The target was the large ribosomal subunit protein mL53 from Schizosaccharomyces pombe: MIFGYINKLSILNVNPFSKASQSAKLLLAVASKETSNSLYGLNLITSLASKDTNSKPSVEVVYKDGKKLTVDPTKMNIGRLTELIDDYSKTLKFKEMMQK

The starting design was a nanobody with this sequence: QVQLVESGGGLVQAGGSLRLSCAASGFTVSDYNMAWFRRAPGKEREFVAAISWIVDSTYYADSVKGRFTISRDHAKNTVSLQMNSLRPEDTAVYYCAALNSDVFWLNDPDDYAYWGQGTRVTVSA

The site centred on the target's strands, around E60 and the stretch from G66 to V71, with helix residues K75, L84 and Y88 alongside. The nanobody's CDR3 made backbone hydrogen bonds with target K68, T70 and D72, while its CDR2 gathered hydroxyl groups around target E60. Numbering runs sequentially along each chain. All structures and outcomes here were computed rather than measured, with each effect read from a comparison of predicted interfaces.

The first candidate, S52D/F104S, ranked far higher than the start. Binder S52 had hydrogen-bonded to target E60, and aspartate replaced that bond with a seemingly unfavorable meeting of negative charges. At binder position 104, serine kept the backbone pairing with target T70 while shedding a bulky ring. The smaller residue may have suited that pairing better, although this comparison could not separate the two edits. Both were carried into the working design.

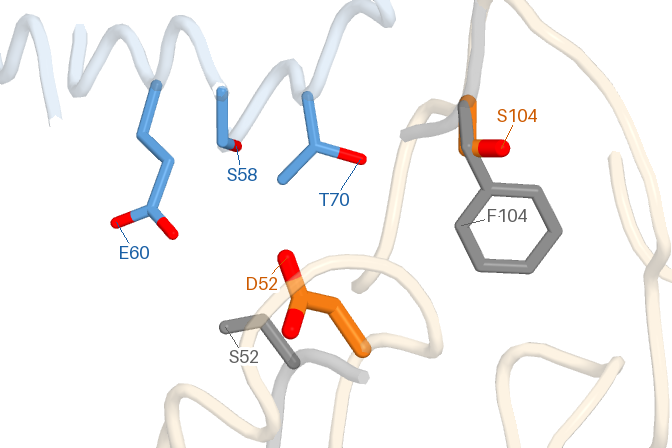
Binder edits S52D/F104S are shown with old side chains in gray, new ones in orange, and target S58, E60 and T70 in blue. Only one of the repeated predictions is pictured each time, with dashes for its possible hydrogen bonds; only those that persist from model to model count as bonds in the text.

Next came I54L/W105R, which was expected to be a much weaker binder. Binder I54 had rested against target K56, S58 and D72, and W105 against target Y63, K67, L69 and Y88. After the edits, the nanobody could not be placed reliably. Trading a broad aromatic ring for a positive charge beside a lysine was a plausible cause, but position 54 had changed too. Neither edit was kept.

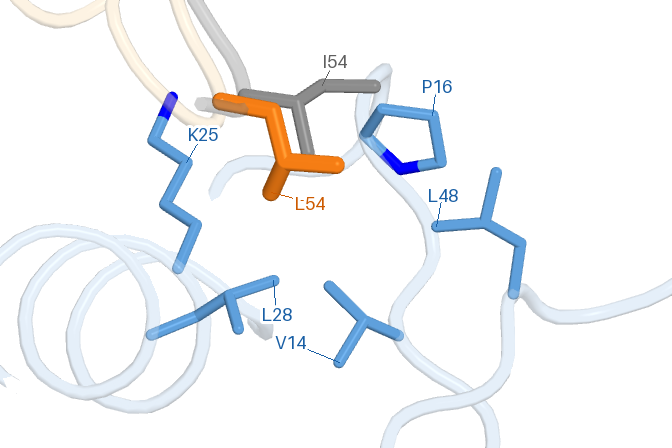
I54L is shown with the old binder laid onto the new pose, near target V14, P16, K25, L28 and L48.

With D102N, the ranking stayed about level. Asparagine preserved the backbone hydrogen bond to target D72 and the packing against target K75, while removing a negative charge close to D72. That repulsion apparently cost little, and the working design retained its aspartate.

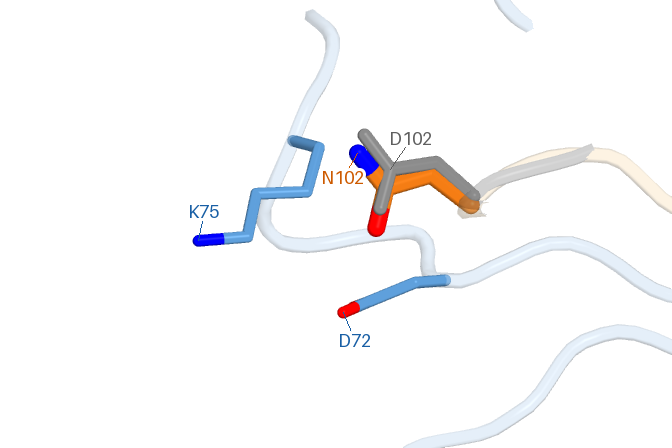
D102N appears beside target D72 and K75.

The candidate D52N/V55S was superior by the score. Where binder D52 had put a like charge beside target E60, asparagine hydrogen-bonded to both E60 and S58 and lay against T70. Binder residue 55, previously a valine touching target S58, now offered its own hydrogen bond to E60. Both edits supplied neutral donors to an acidic group, a reasonable explanation for their joint gain. This became the working design.

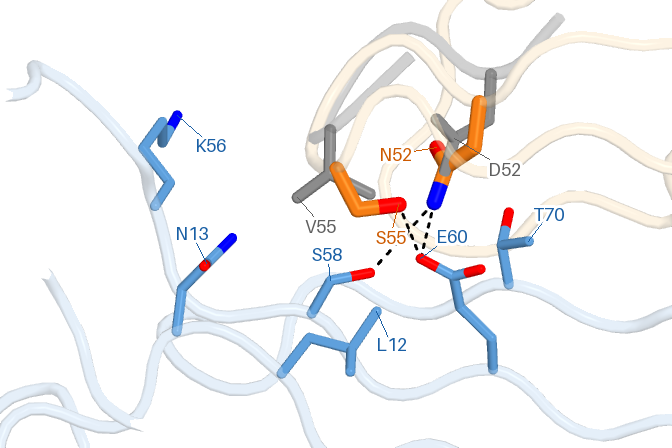
D52N/V55S is drawn among target L12, N13, K56, S58, E60 and T70.

V103T/L106D ranked far lower. Binder V103 had made a hydrophobic contact with target L84, and binder L106 had leaned on target T70 while pairing its backbone with K68. With polar side chains at both positions, no dependable binding arrangement emerged. This stretch of CDR3 probably needed nonpolar packing at one or both places, and the edits were dropped.

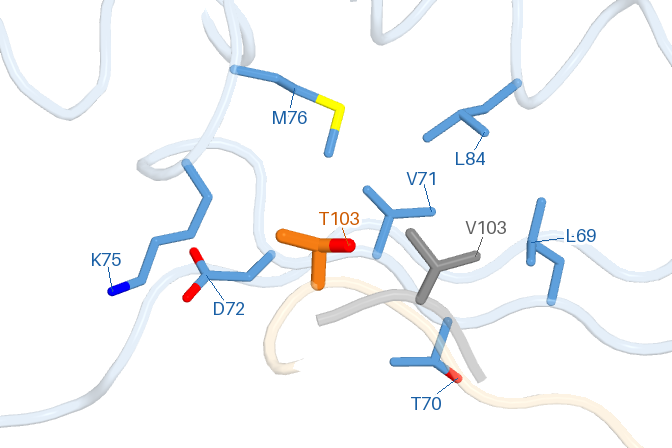
V103T is shown with target L69, T70, V71, D72, K75, M76 and L84.

On its own, S104V gave what was expected to be a weaker binder. The backbone bond to target T70 survived, but CDR2 contacts shifted: binder N52 exchanged its hydrogen bond to target S58 for one to T70, and binder I54 lost touch with target D72. Perhaps a branched, nonpolar side chain fitted less easily here than serine, which stayed.

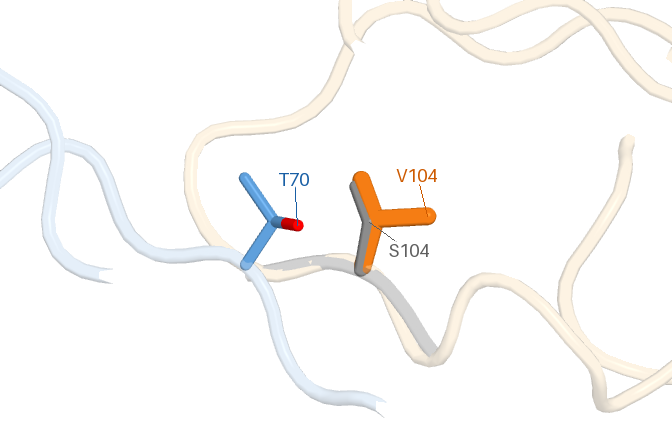
S104V appears next to target T70.

An edit in CDR1, N33T, was far inferior by the score. Binder N33 had only grazed target T70, and threonine made no consistent target contact. Elsewhere, binder N52, I54 and Y59 lost contacts with target S58, K56 and V62, respectively. So slight a direct contact hardly explained the drop, and N33 may instead have helped to position the neighboring loops. It remained in the working design.

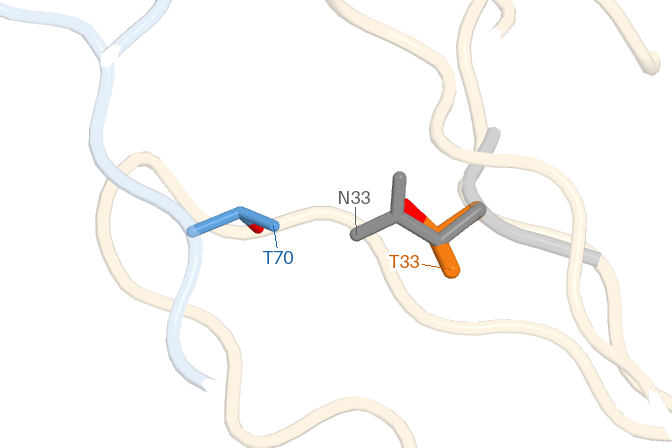
N33T is drawn with target T70.

The pair S55Y/S57L ranked far below the working design. Both binder serines had hydrogen-bonded to target E60, and with their replacements the model found no convincing placement. Leucine has no side-chain donor, and tyrosine holds its hydroxyl much farther out, so lost bonds and crowding were both possible causes. The serines were retained.

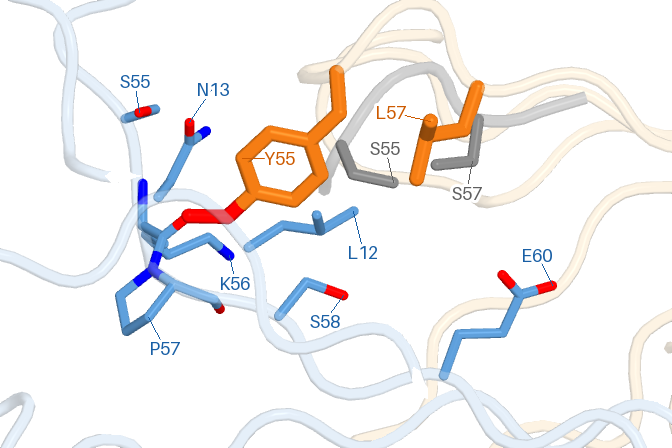
Binder S55Y/S57L is shown near target L12, N13, K56, S58 and E60.

With S55M/D108Y, the nanobody was expected to bind far more weakly. Binder S55 had bonded to target E60, and binder D108 had formed a salt bridge with target K67. Methionine could not reproduce the first interaction, nor tyrosine the second, and the resulting pose was uncertain. Either loss might have been responsible, and both edits were set aside.

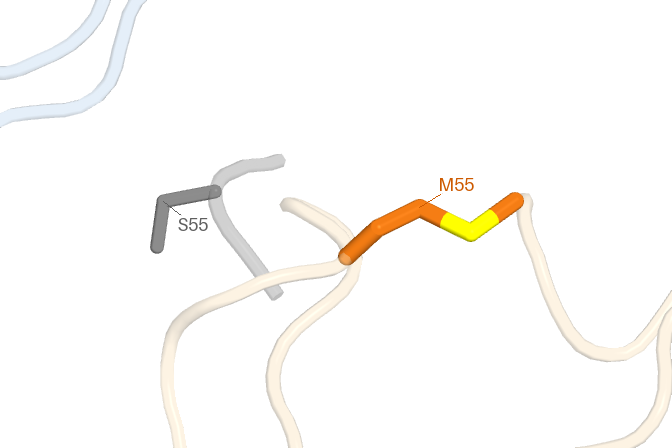
S55M is shown with the old binder laid onto the new pose and no target residue near enough to draw.

The candidate I54L/S104F ranked lower. Leucine kept the packing of isoleucine and added a backbone hydrogen bond with target K56. Phenylalanine maintained the backbone pairing with target T70, but binder V103 came away from target L84, and binder L106 from T70. This suggested that the restored ring disturbed its CDR3 neighbors, although both edits were present. The working design was unchanged.

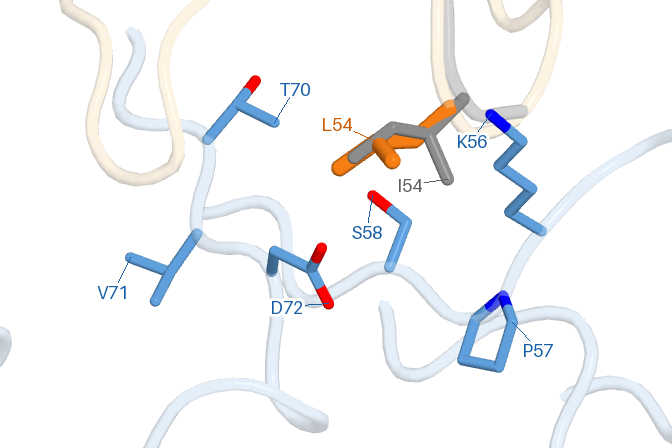
I54L appears among target K56, P57, S58, T70, V71 and D72.

N52S/S104V proved far inferior by the score. Serine at binder position 52 still bonded to target E60 but lacked the asparagine's contacts with S58 and T70, while valine kept the backbone bond at 104. The drop was larger than with S104V alone, so those asparagine contacts may have mattered once valine was present. Neither edit went forward.

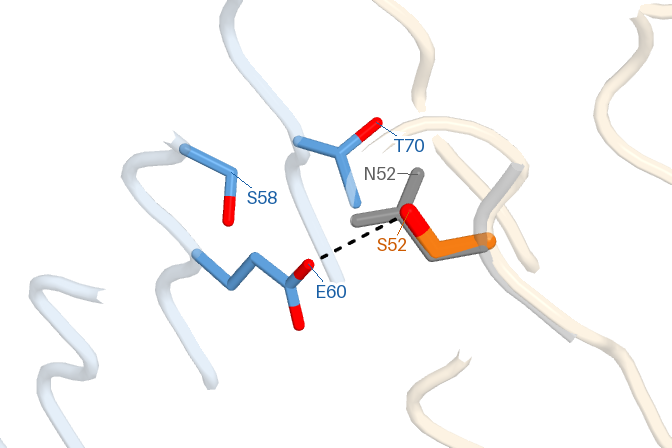
N52S is drawn beside target S58, E60 and T70.

For I54D/V103W, the prediction was a much weaker binder. Tryptophan reached target L69 and V71 as well as the L84 that valine had touched. Aspartate at binder position 54 gained backbone hydrogen bonds with target S55 and K56, but brought a negative charge close to target D72, where isoleucine had packed. Binder N52 also lost its bonds to target S58 and E60. Repulsion, bulk or both may have outweighed the new contacts, and the pair was discarded.

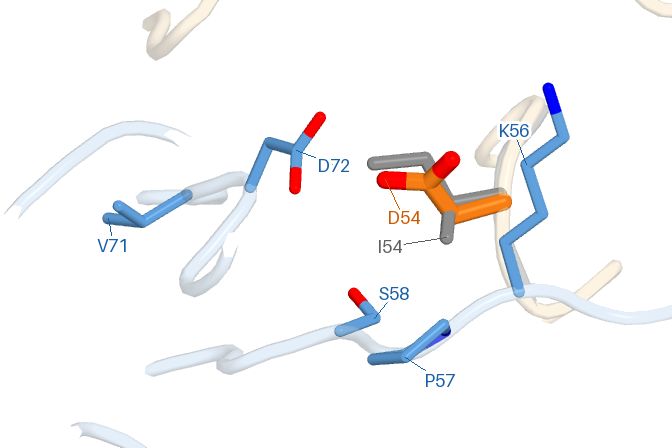
I54D is shown with target K56, P57, S58, V71 and D72.

N107D ranked about the same as the working design. Binder N107 had hydrogen-bonded to the backbone of target G66 and K68. Aspartate kept the K68 bond, gave up the G66 bond and formed a salt bridge with target K67, while binder N52 switched its hydrogen bonding from target S58 and E60 to T70. Gains and losses seemed to cancel, and N107 stayed.

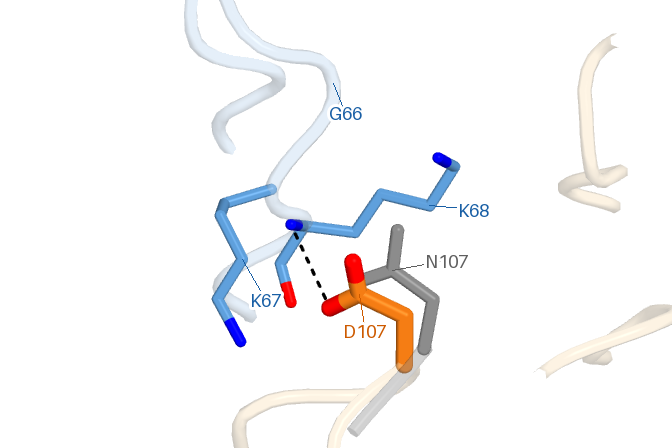
N107D appears alongside target G66, K67 and K68.

The edit D102I left the score essentially unchanged. Like aspartate, isoleucine paired its backbone with target D72 and rested on target K75. Acidic, neutral polar and hydrophobic residues had now fared alike, suggesting that this position worked largely through its backbone. The edit was not adopted.

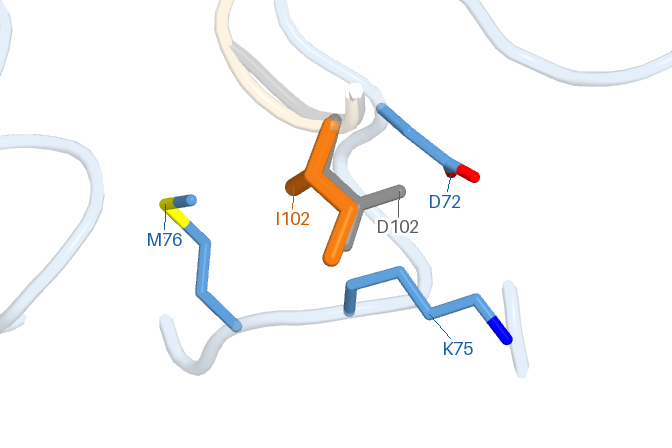
D102I is drawn near target D72, K75 and M76.

N107S was inferior by the score. The shorter serine only brushed target G66, K67 and K68, without the asparagine's hydrogen bonds to the target backbone. Next door, binder D108 lost its salt bridge to target K67. Since aspartate had been tolerated, reach appeared to matter more than charge at 107, and asparagine was kept.

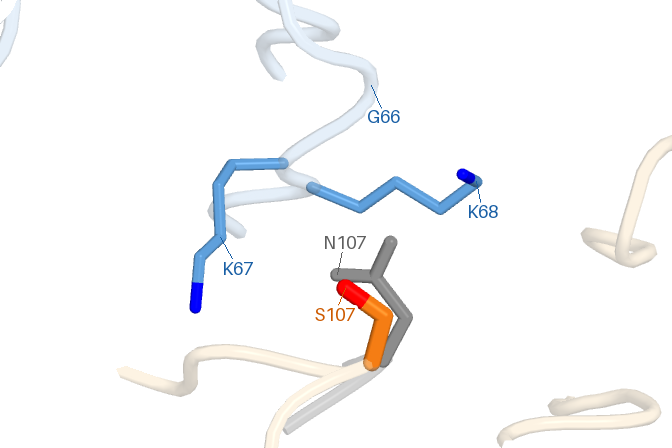
N107S is shown beside target G66, K67 and K68.

Tried alone, N52S ranked roughly level with the working design. Asparagine's hydrogen bonds to target S58 and E60 and its packing on T70 gave way to faint contacts with E60 and T70, so the contacts did not explain the tie. The same edit had deepened the loss alongside S104V, a reminder that effects need not simply add. N52 remained.

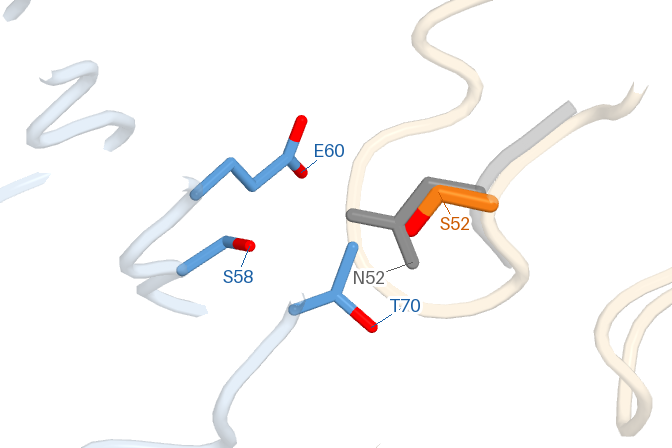
N52S appears with target S58, E60 and T70.

By itself, I54L ranked slightly higher and entered the working design. Leucine preserved the packing against target K56, S58 and D72 and added a backbone hydrogen bond with K56, on which binder W53 also settled. Its different branching may have let the loop sit a little more snugly. This result also pointed to W105R and S104F as the likely liabilities in the earlier pairs containing I54L.

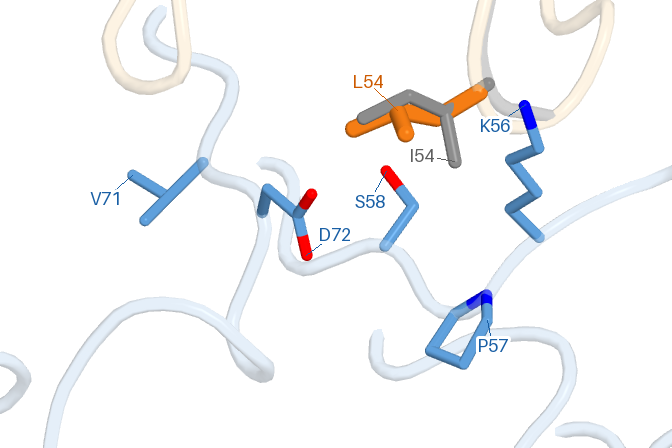
I54L is drawn among target K56, P57, S58, V71 and D72.

That candidate was the best overall. It carried S52N/I54L/V55S/F104S relative to the start, ranked far above it, and had a confidently predicted interface.

Its sequence was: QVQLVESGGGLVQAGGSLRLSCAASGFTVSDYNMAWFRRAPGKEREFVAAINWLSDSTYYADSVKGRFTISRDHAKNTVSLQMNSLRPEDTAVYYCAALNSDVSWLNDPDDYAYWGQGTRVTVSA

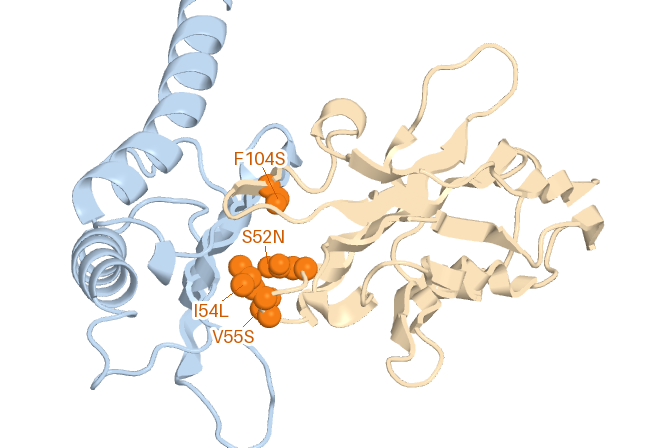
The whole final complex is shown with the target in pale blue, the binder in pale orange, and side chains that differ from the start as orange spheres.

So what did this target want from a binder? In CDR2, the predictions favored neutral hydrogen-bond donors around target E60, supplied by binder N52, S55, S57 and Y59, with serine also tolerated at 52 when 104 was serine. At binder position 54 they favored an aliphatic side chain, leucine by a small margin, and in CDR1 they preferred asparagine to threonine at 33.

In CDR3, they favored backbone pairing with target K68, T70 and D72, supported by a small serine at 104 and hydrophobic packing from binder V103, W105 and L106. Binder position 107 did best with the reach of asparagine or aspartate, D108 supplied a partner for target K67, and 102 accepted every residue tried. The clearest things to avoid were valine or phenylalanine at 104, arginine at 105, serine at 107 and threonine at 33. On evidence from paired edits only, the predictions also disfavored bulky replacements at 55, 57, 103 and 108, aspartate at 54, and polar residues at 103 and 106.